The starting design is an antibody Fv that sits against a mostly helical face of the manganese transport regulator from Coriobacteriia.

Target: MTRQDSSEDYLEAILAIRSKRGFCRNVDIAERLDLSRPSVTKAVARLSNLSLVEVVDHDVRLTTAGERLAEETLAKHRFFERMLLDTGVDAEVASKEACRMEHCISADSFEKLSSHLKRTRMSAQ

Starting design: VH: QITLKESGPTLVKPTQTLTLTCTFSGFSLSTSGIRVSWIRQPPGKALEWLASIYGSDTKLYNPSLKSRLTVTKDTSKNQVVLTMTNMDPVDTATYYCARHIGFPIDYWGQGTLVTVSS VL: DIQMTQSPSSLSTSVGDRVTITCRASQNISSDLAWYQQKPGKAPKLLIAYASNLESGVASRFSGSGSGTDFTFTISSLQPEDVATYFCQQDYSLSLTFGQGTKLEIK

The predicted pose of the binder on its target:
């Protein structure tokens, strides 16, 4: 897993936590990603230095750039997870493999691929 | 021709368990990509998704109702069965089964009204 | 869960008028939104998939647009047979959610 892949996983997790709870703390990230509190603290500091997050009163918030990257990553995850489920892959495997697949494709390539596949499935019906 | 039809009791008393059967034709759950869902609509209210099942036997449940729901299938009979425990008058609704291959839902059953009252 | 908020909740207008209905998602759902028509006592009927893709056999006066969080459904010229409830549905997450619907009537 590259450093960029790890950043994408953190940003996606922060987006998911905030969408559900309205706030996000390091402990929430640690629980979601099954990581140690010290590891999360280090990663959040790195993301802050990259201007992808801001920490305000222990609340981890996405910047505009962080949110865009998180949303792009989540879109890839949702699409690949759904495709795997639709082909008969077990739900736990589909989630884990979608998580790996989301890091293997650029946003531009993903948009072109997903648009093509959505059109093809409509025609095949 | 693809059709789905819901069957089961139309009147249930509070606390009882509801069992509904979706019988379909024109497709098989053994076909890759097919998902059958249960969706209900209380009178005059929004549709609410309950559960889904794939031919692979993967099952998905509405998190707010998960403890009350069980979905199963019999591929050889072209049937999907929903069980919902501890029925309450607020569960009065038209219950639909529906088919989708990926997105969106392309075929709906006609629905069955289930009334929950003393 | 992803909440879908539709506006307006009801609409009364004349034959030939342009009808616009909106749907807003509580988070970005890309283009993973469908529009359905439901007539009283009937099952829903799919009109539009993936925000803008018209289903086969559906009249060309129906259209959809949008991506992300804001989506629009349009009937370019209302016909008498279009009296129904219209609702959106997201399929971005595995938990399907529906808009509360817009009841369309003719004056």
């Amino acid at each position: 897993m590259t450093r960029q892949d790890s950043s994408e996983d953190y940003l996606e997790a922060i987006l998911a936590i905030r969408s559900k709870r309205g706030f996000c703390r390091n402990v929430d990230i640690a629980e979601r990603l099954d990581l140690s509190r010290p590891s999360v603290t280090k990663a959040v500091a790195r993301l802050s230095n990259l201007s992808l997050v801001e920490v305000v009163d222990h609340d981890v918030r996405l910047t505009t750039a962080g949110e865009r990257l998180a949303e792009e990553t989540l879109a890839k995850h949702r699409f690949f997870e759904r495709m795997l489920l639709d082909t008969g892959v077990d739900a736990e495997v589909a989630s884990k493999e979608a998580c790996r697949m989301e890091h293997c494709i650029s946003a531009d390539s993903f948009e072109k691929l997903s648009s093509h596949l959505k059109r093809t499935r409509m025609s095949a019906q | 021709q693809i059709t789905l039809k819901e069957s089961g009791p139309t009147l249930v008393k509070p606390t009882q368990t509801l069992t509904l059967t979706c019988t379909f034709s024109g497709f098989s759950l053994s076909t890759s990509g097919i998902r059958v869902s249960w969706i209900r609509q209380p009178p005059g209210k929004a549709l609410e998704w309950l559960a889904s099942i794939y031919g692979s036997d993967t099952k998905l449940y509405n998190p707010s109702l998960k403890s009350r729901l069980t979905v199963t299938k019999d591929t050889s009979k072209n049937q999907v069965v929903l069980t919902m425990t501890n029925m309450d008058p607020v569960d009065t609704a038209t219950y639909y089964c529906a088919r989708h291959i990926g997105f969106p839902i392309d075929y709906w059953g006609q629905g069955t009204l289930v009334t929950v009252s003393s | 869960d992803i909440q879908m908020t539709q506006s307006p909740s009801s609409l009364s207008t004349s034959v030939g008028d342009r009808v616009t209905i909106t749907c807003r998602a509580s988070q970005n759902i890309s283009s993973d939104l469908a529009w359905y028509q439901q007539k009283p006592g009937k099952a829903p009927k799919l009109l539009i998939a993936y925000a803008s893709n018209l289903e086969s056999g559906v009249a060309s006066r129906f259209s959809g647009s949008g991506s992300g969080t804001d989506f629009t459904f349009t009937i370019s010229s209302l016909q008498p047979e279009d009296v129904a409830t219209y609702f959106c549905q997201q399929d971005y997450s595995l938990s399907l959610t529906f808009g509360q619907g817009t009841k369309l009537e003719i004056k």

Numbering runs sequentially along each chain, not by an antibody scheme. Every structure and outcome here comes from computational prediction of the interface, with nothing measured.

The heavy chain gathers around target Asp86, hydrogen bonding to it through Gly33 and Tyr54. On the light chain, Tyr92 lies along the target helix at Leu74, Ala75 and Arg78. Light-chain Asp32 and Asp91 form salt bridges with target Lys118 and Arg82, respectively. Each candidate is made from, and compared with, the best design so far, called the template.

Problem: What comes of mutating light-chain serine 30 to tryptophan and serine 52 to aspartate together?

Solution: The candidate comes out ahead in the prediction and becomes the template. In CDR-L1, Ser30 only grazes target Lys118, whereas the broad tryptophan ring rests against target Glu71, Glu72 and Ala75. Light-chain Leu94 also gains contact with target Arg82. Position 52, in CDR-L2, has no steady partner before or after, so tryptophan is the likelier contributor, though the paired change cannot prove it.

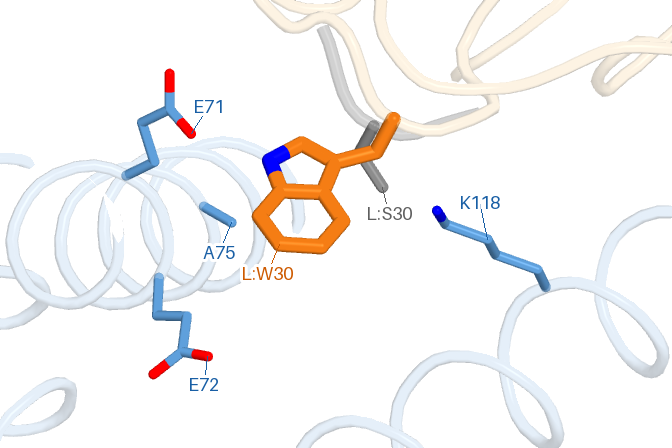
Light-chain serine 30 (gray) to tryptophan (orange), with target Glu71, Glu72, Ala75 and Lys118 in blue. Dashes in these pictures mark polar contacts in a single prediction; only those that persist from model to model count as bonds in the text.

Problem: How does light-chain tryptophan 30 to histidine fare?

Solution: It is less likely to bind, by the model, so tryptophan stays. The smaller ring keeps target Ala75 but loses Glu71 and Glu72. Covering that helix surface seems to matter more than the backbone hydrogen bond that heavy-chain Gly102 gains to target Asp86.

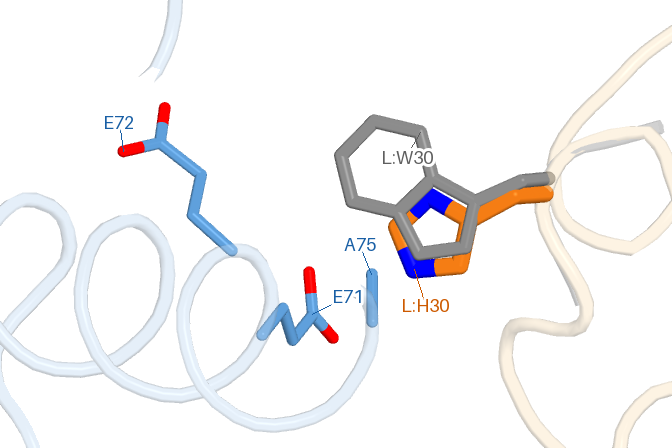
Light-chain tryptophan 30 to histidine, beside target Glu71, Glu72 and Ala75.

Problem: What does light-chain leucine 94 to isoleucine do?

Solution: The prediction hardly moves, and the template stands. This CDR-L3 leucine leans on target Arg82 and Leu85, which isoleucine only brushes. A snug fit here appears dispensable.

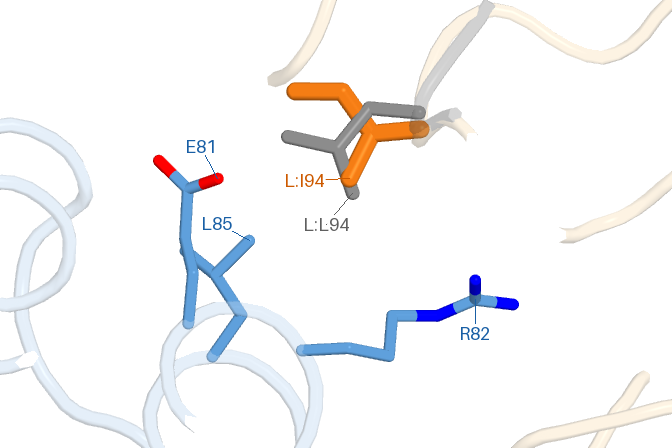
Light-chain leucine 94 to isoleucine, near target Glu81, Arg82 and Leu85.

Problem: What follows from heavy-chain threonine 58 to aspartate?

Solution: The modelled interface deteriorates sharply, and the mutation is dropped. The CDR-H2 threonine lightly touches target Leu85, Val89, Asp90 and Ala91. With aspartate, the antibody cannot be placed reliably, so its contacts are unknown. Repulsion from target Asp90 is one plausible cause.

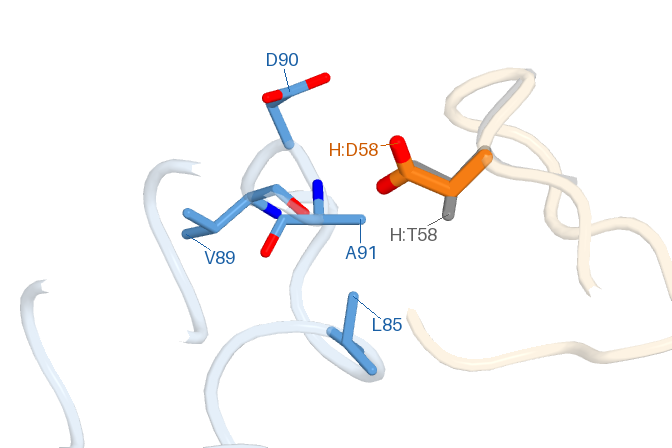
Heavy-chain threonine 58 to aspartate, laid onto the earlier design's pose beside target Leu85, Val89, Asp90 and Ala91.

Problem: What about heavy-chain threonine 58 to asparagine?

Solution: By the model, this candidate is more likely to bind, and it takes over as the template. Threonine's glancing contacts give way to hydrogen bonds with the backbone of target Val89 and Ala91, plus close contact with Ala91. Asparagine resembles aspartate in shape but is neutral and can donate hydrogen bonds, which probably suits this exposed backbone.

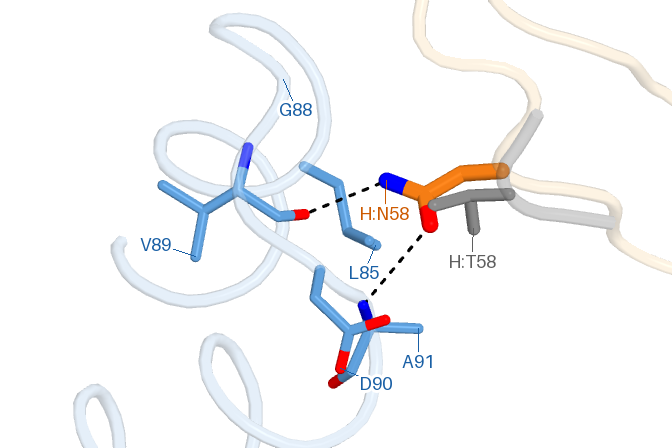
Heavy-chain threonine 58 to asparagine, with target Leu85 and Gly88 through Ala91.

Problem: What is the effect of heavy-chain arginine 35 to glutamate?

Solution: The candidate falls far behind in the prediction, so arginine remains. This CDR-H1 arginine sits near target Arg82, an apparent charge conflict. Reversing the charge, however, puts glutamate near target Asp86. The new repulsion may cost more because the heavy chain's hydrogen bonds centre on that aspartate.

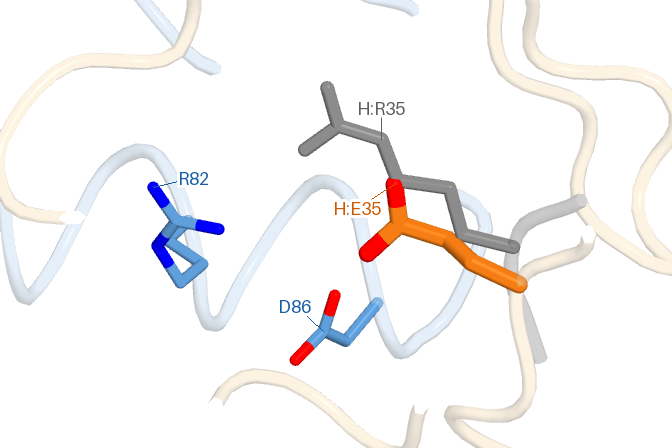
Heavy-chain arginine 35 to glutamate, with target Arg82 and Asp86.

Problem: How does heavy-chain proline 104 to valine turn out?

Solution: The modelled interface improves, and valine joins the template. The CDR-H3 proline has no lasting target contact, and valine merely skims target Arg121. The gains appear elsewhere: heavy-chain Ser32 hydrogen bonds to the backbone of target Asp86, heavy-chain Arg35 forms a salt bridge with that same aspartate, and light-chain Tyr50 meets target Ser115. Removing proline's rigid ring may let the surrounding loops settle.

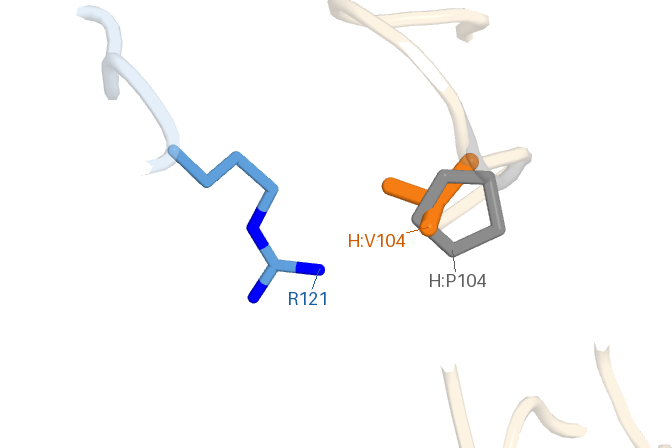
Heavy-chain proline 104 to valine, near target Arg121.

Problem: What happens with light-chain leucine 94 to asparagine?

Solution: It comes out about level in the prediction, and leucine is retained. Contact with target Arg82 and Leu85 is traded for a hydrogen bond to Arg82. Together with the isoleucine result, this suggests a position that accepts either greasy or polar side chains.

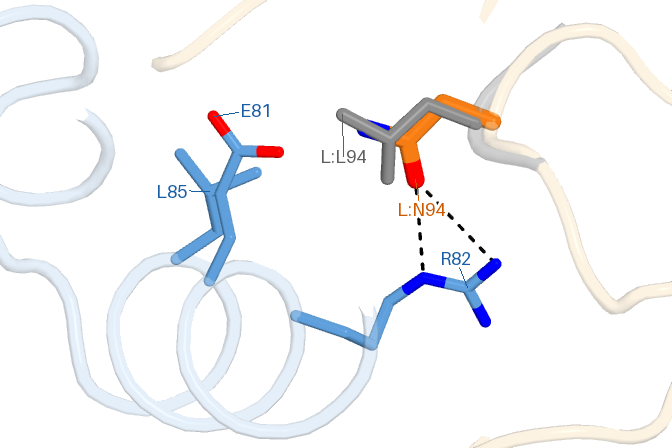
Light-chain leucine 94 to asparagine, with target Glu81, Arg82 and Leu85.

Problem: Where does heavy-chain asparagine 58 to methionine lead?

Solution: The candidate comes out behind in the prediction, so asparagine stays. Methionine lies against target Leu85 and Ala91 but gives up the hydrogen bonds to the Val89 and Ala91 backbone. Heavy-chain Ser56 also loses contact with target Gly88. Hydrophobic contact seems a poor substitute for the amide's bonds.

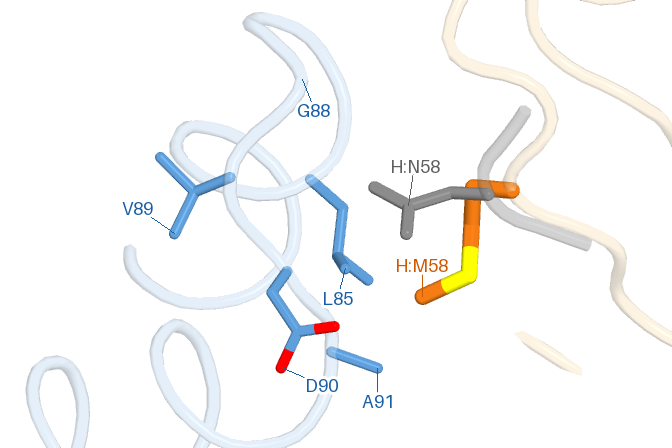
Heavy-chain asparagine 58 to methionine, beside target Leu85 and Gly88 through Ala91.

Problem: What does heavy-chain glycine 26 to tryptophan do?

Solution: Binding is about as likely as before, by the model, and the template is unchanged. Neither residue at this CDR-H1 position holds a target contact, so the added bulk presumably has nothing to rest against.

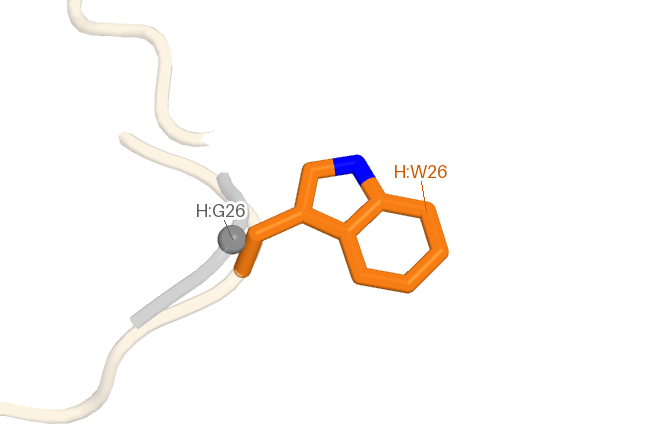
Heavy-chain glycine 26 to tryptophan, with no target residue near enough to draw.

Problem: What results from pairing light-chain glutamine 27 to leucine with light-chain tyrosine 92 to leucine?

Solution: The modelled interface deteriorates greatly, and neither mutation is kept. In CDR-L3, Tyr92 hydrogen bonds to the backbone of target Ala75 and lies against Ala75 and Arg78; leucine keeps only nonpolar contact with Ala75. Position 27, in CDR-L1, touches the target faintly either way. Light-chain Asn28 also loses its hydrogen bond to target Glu71, and light-chain Tyr50 its contact with target Ser115. Losing Tyr92 is the likelier cause, but no candidate separates the mutations.

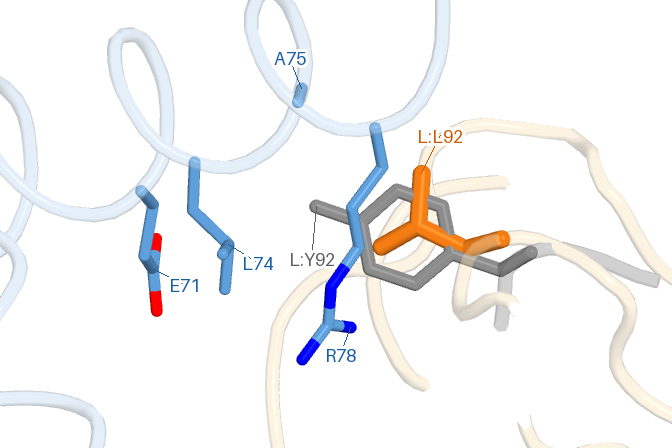
Light-chain tyrosine 92 to leucine, with target Glu71, Leu74, Ala75 and Arg78.

Problem: How does heavy-chain phenylalanine 27 to tyrosine fare?

Solution: The model makes it less likely to bind, and it is set aside. Neither ring at this CDR-H1 position steadily contacts the target. Yet target Asp86 loses its hydrogen bonds with heavy-chain Ser32 and Tyr54 and its salt bridge with heavy-chain Arg35, while heavy-chain Asn58 gains contact with target Leu85, Asp90 and Ala91. The added hydroxyl may shift the loop that holds Asp86.

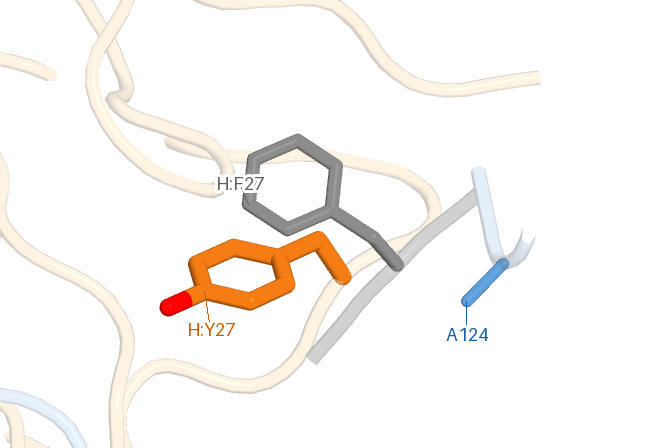
Heavy-chain phenylalanine 27 to tyrosine, with target Ala124.

Problem: What comes of heavy-chain isoleucine 101 to leucine?

Solution: The prediction is essentially a tie, so isoleucine remains. In CDR-H3, leucine settles against target Arg121, which isoleucine only grazes. Closer contact with this target loop residue apparently adds little.

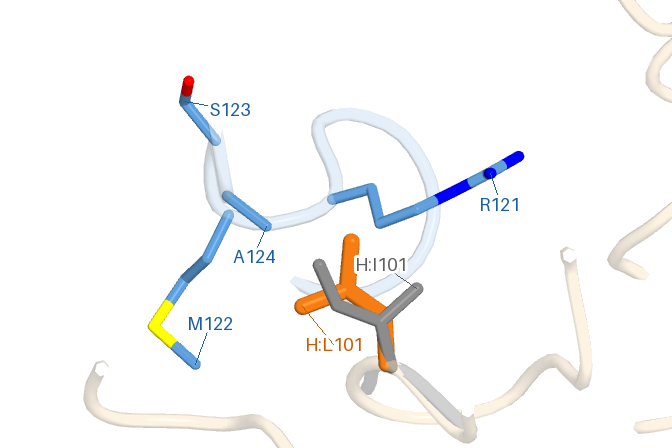
Heavy-chain isoleucine 101 to leucine, near target Arg121 through Ala124.

Problem: What happens when heavy-chain serine 56 to lysine accompanies light-chain glutamate 55 to tryptophan?

Solution: The candidate is far less likely to bind, by the model, and both mutations are discarded. In the template, Ser56 of CDR-H2 sits against target Gly88, while Glu55 of CDR-L2 has no steady target partner. The candidate has no trustworthy placement, so contacts cannot explain the result. Both mutations add bulk and alter charge, and either could be responsible.

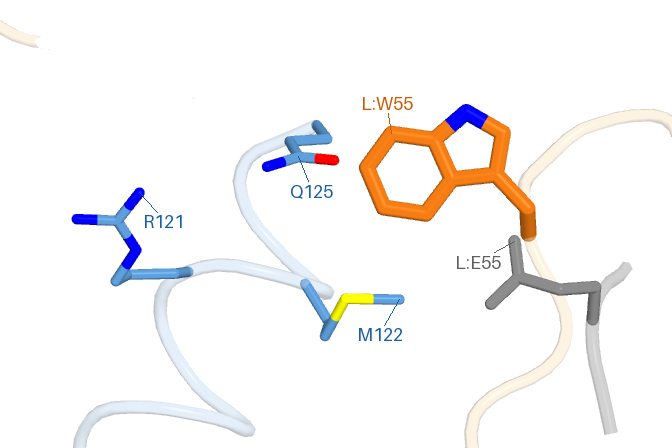
Light-chain glutamate 55 to tryptophan, with target Arg121, Met122 and Gln125.

Problem: What is the effect of light-chain tyrosine 50 to threonine?

Solution: The modelled interface holds roughly steady, and the template keeps tyrosine. The CDR-L2 ring spans target Ser115, Lys118 and Arg119, whereas threonine makes no consistent contact. The contacts do not explain why that loss costs so little.

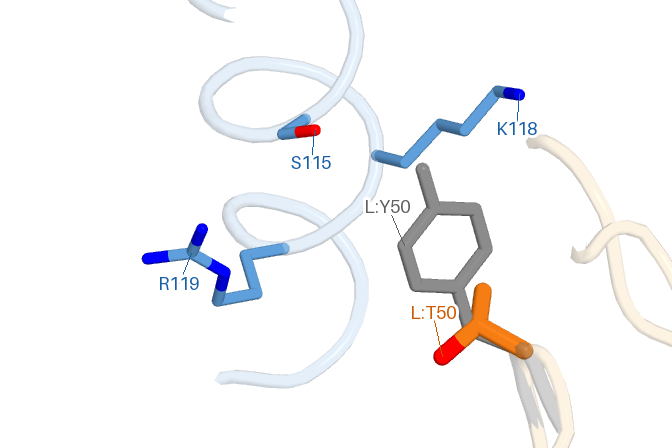
Light-chain tyrosine 50 to threonine, beside target Ser115, Lys118 and Arg119.

Problem: How does heavy-chain serine 32 to tyrosine turn out?

Solution: It lands neither clearly ahead nor behind in the prediction, and serine stays. This CDR-H1 position exchanges a hydrogen bond to the backbone of target Asp86 for contact with target Thr87, perhaps an even trade.

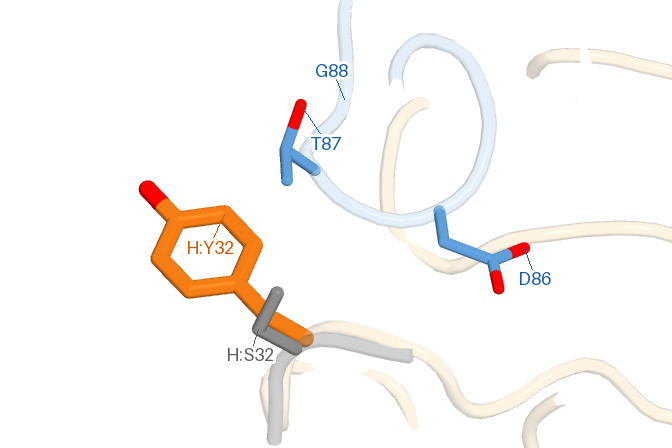
Heavy-chain serine 32 to tyrosine, with target Asp86, Thr87 and Gly88.

The best design overall carries light-chain serine 30 to tryptophan and serine 52 to aspartate, plus heavy-chain threonine 58 to asparagine and proline 104 to valine. It comes out far ahead of the start in the prediction, with a confidently modelled interface.

Final design: VH: QITLKESGPTLVKPTQTLTLTCTFSGFSLSTSGIRVSWIRQPPGKALEWLASIYGSDNKLYNPSLKSRLTVTKDTSKNQVVLTMTNMDPVDTATYYCARHIGFVIDYWGQGTLVTVSS VL: DIQMTQSPSSLSTSVGDRVTITCRASQNIWSDLAWYQQKPGKAPKLLIAYADNLESGVASRFSGSGSGTDFTFTISSLQPEDVATYFCQQDYSLSLTFGQGTKLEIK

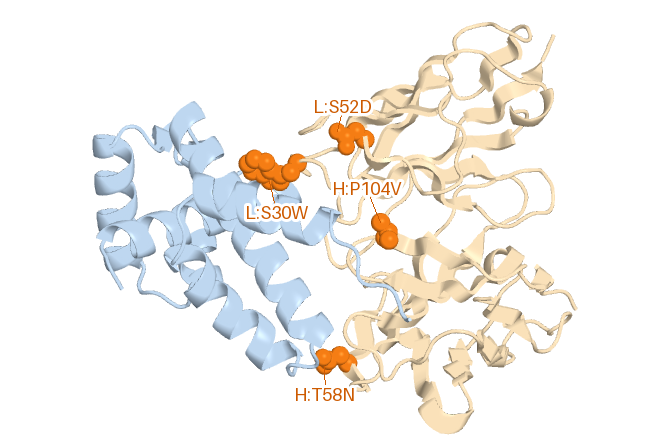
The whole final complex, with the target pale blue, the binder pale orange and side chains that differ from the start as orange spheres.

The predictions favor a binder that surrounds target Asp86 with polar partners: heavy-chain Ser32, the Gly33 backbone, Tyr54 and a positive Arg35. They prefer a neutral amide at heavy-chain 58 for the target backbone at Val89 and Ala91, and valine over proline at heavy-chain 104. Next door, heavy-chain Phe103 rests against target Phe79, Arg82 and Lys118.

On the light chain, they favor large aromatics along the helix around target Ala75, namely Trp30 and probably Tyr92. Acidic light-chain Asp32 and Asp91 pair with target Lys118 and Arg82, though neither is varied here. Light-chain 50 and 94 and heavy-chain 26, 32 and 101 tolerate the substitutions tried.

The predictions argue against acidic side chains at heavy-chain 35 or 58, methionine at heavy-chain 58, tyrosine at heavy-chain 27 and histidine at light-chain 30. They also disfavor paired leucines at light-chain 27 and 92, and heavy-chain Lys56 combined with light-chain Trp55.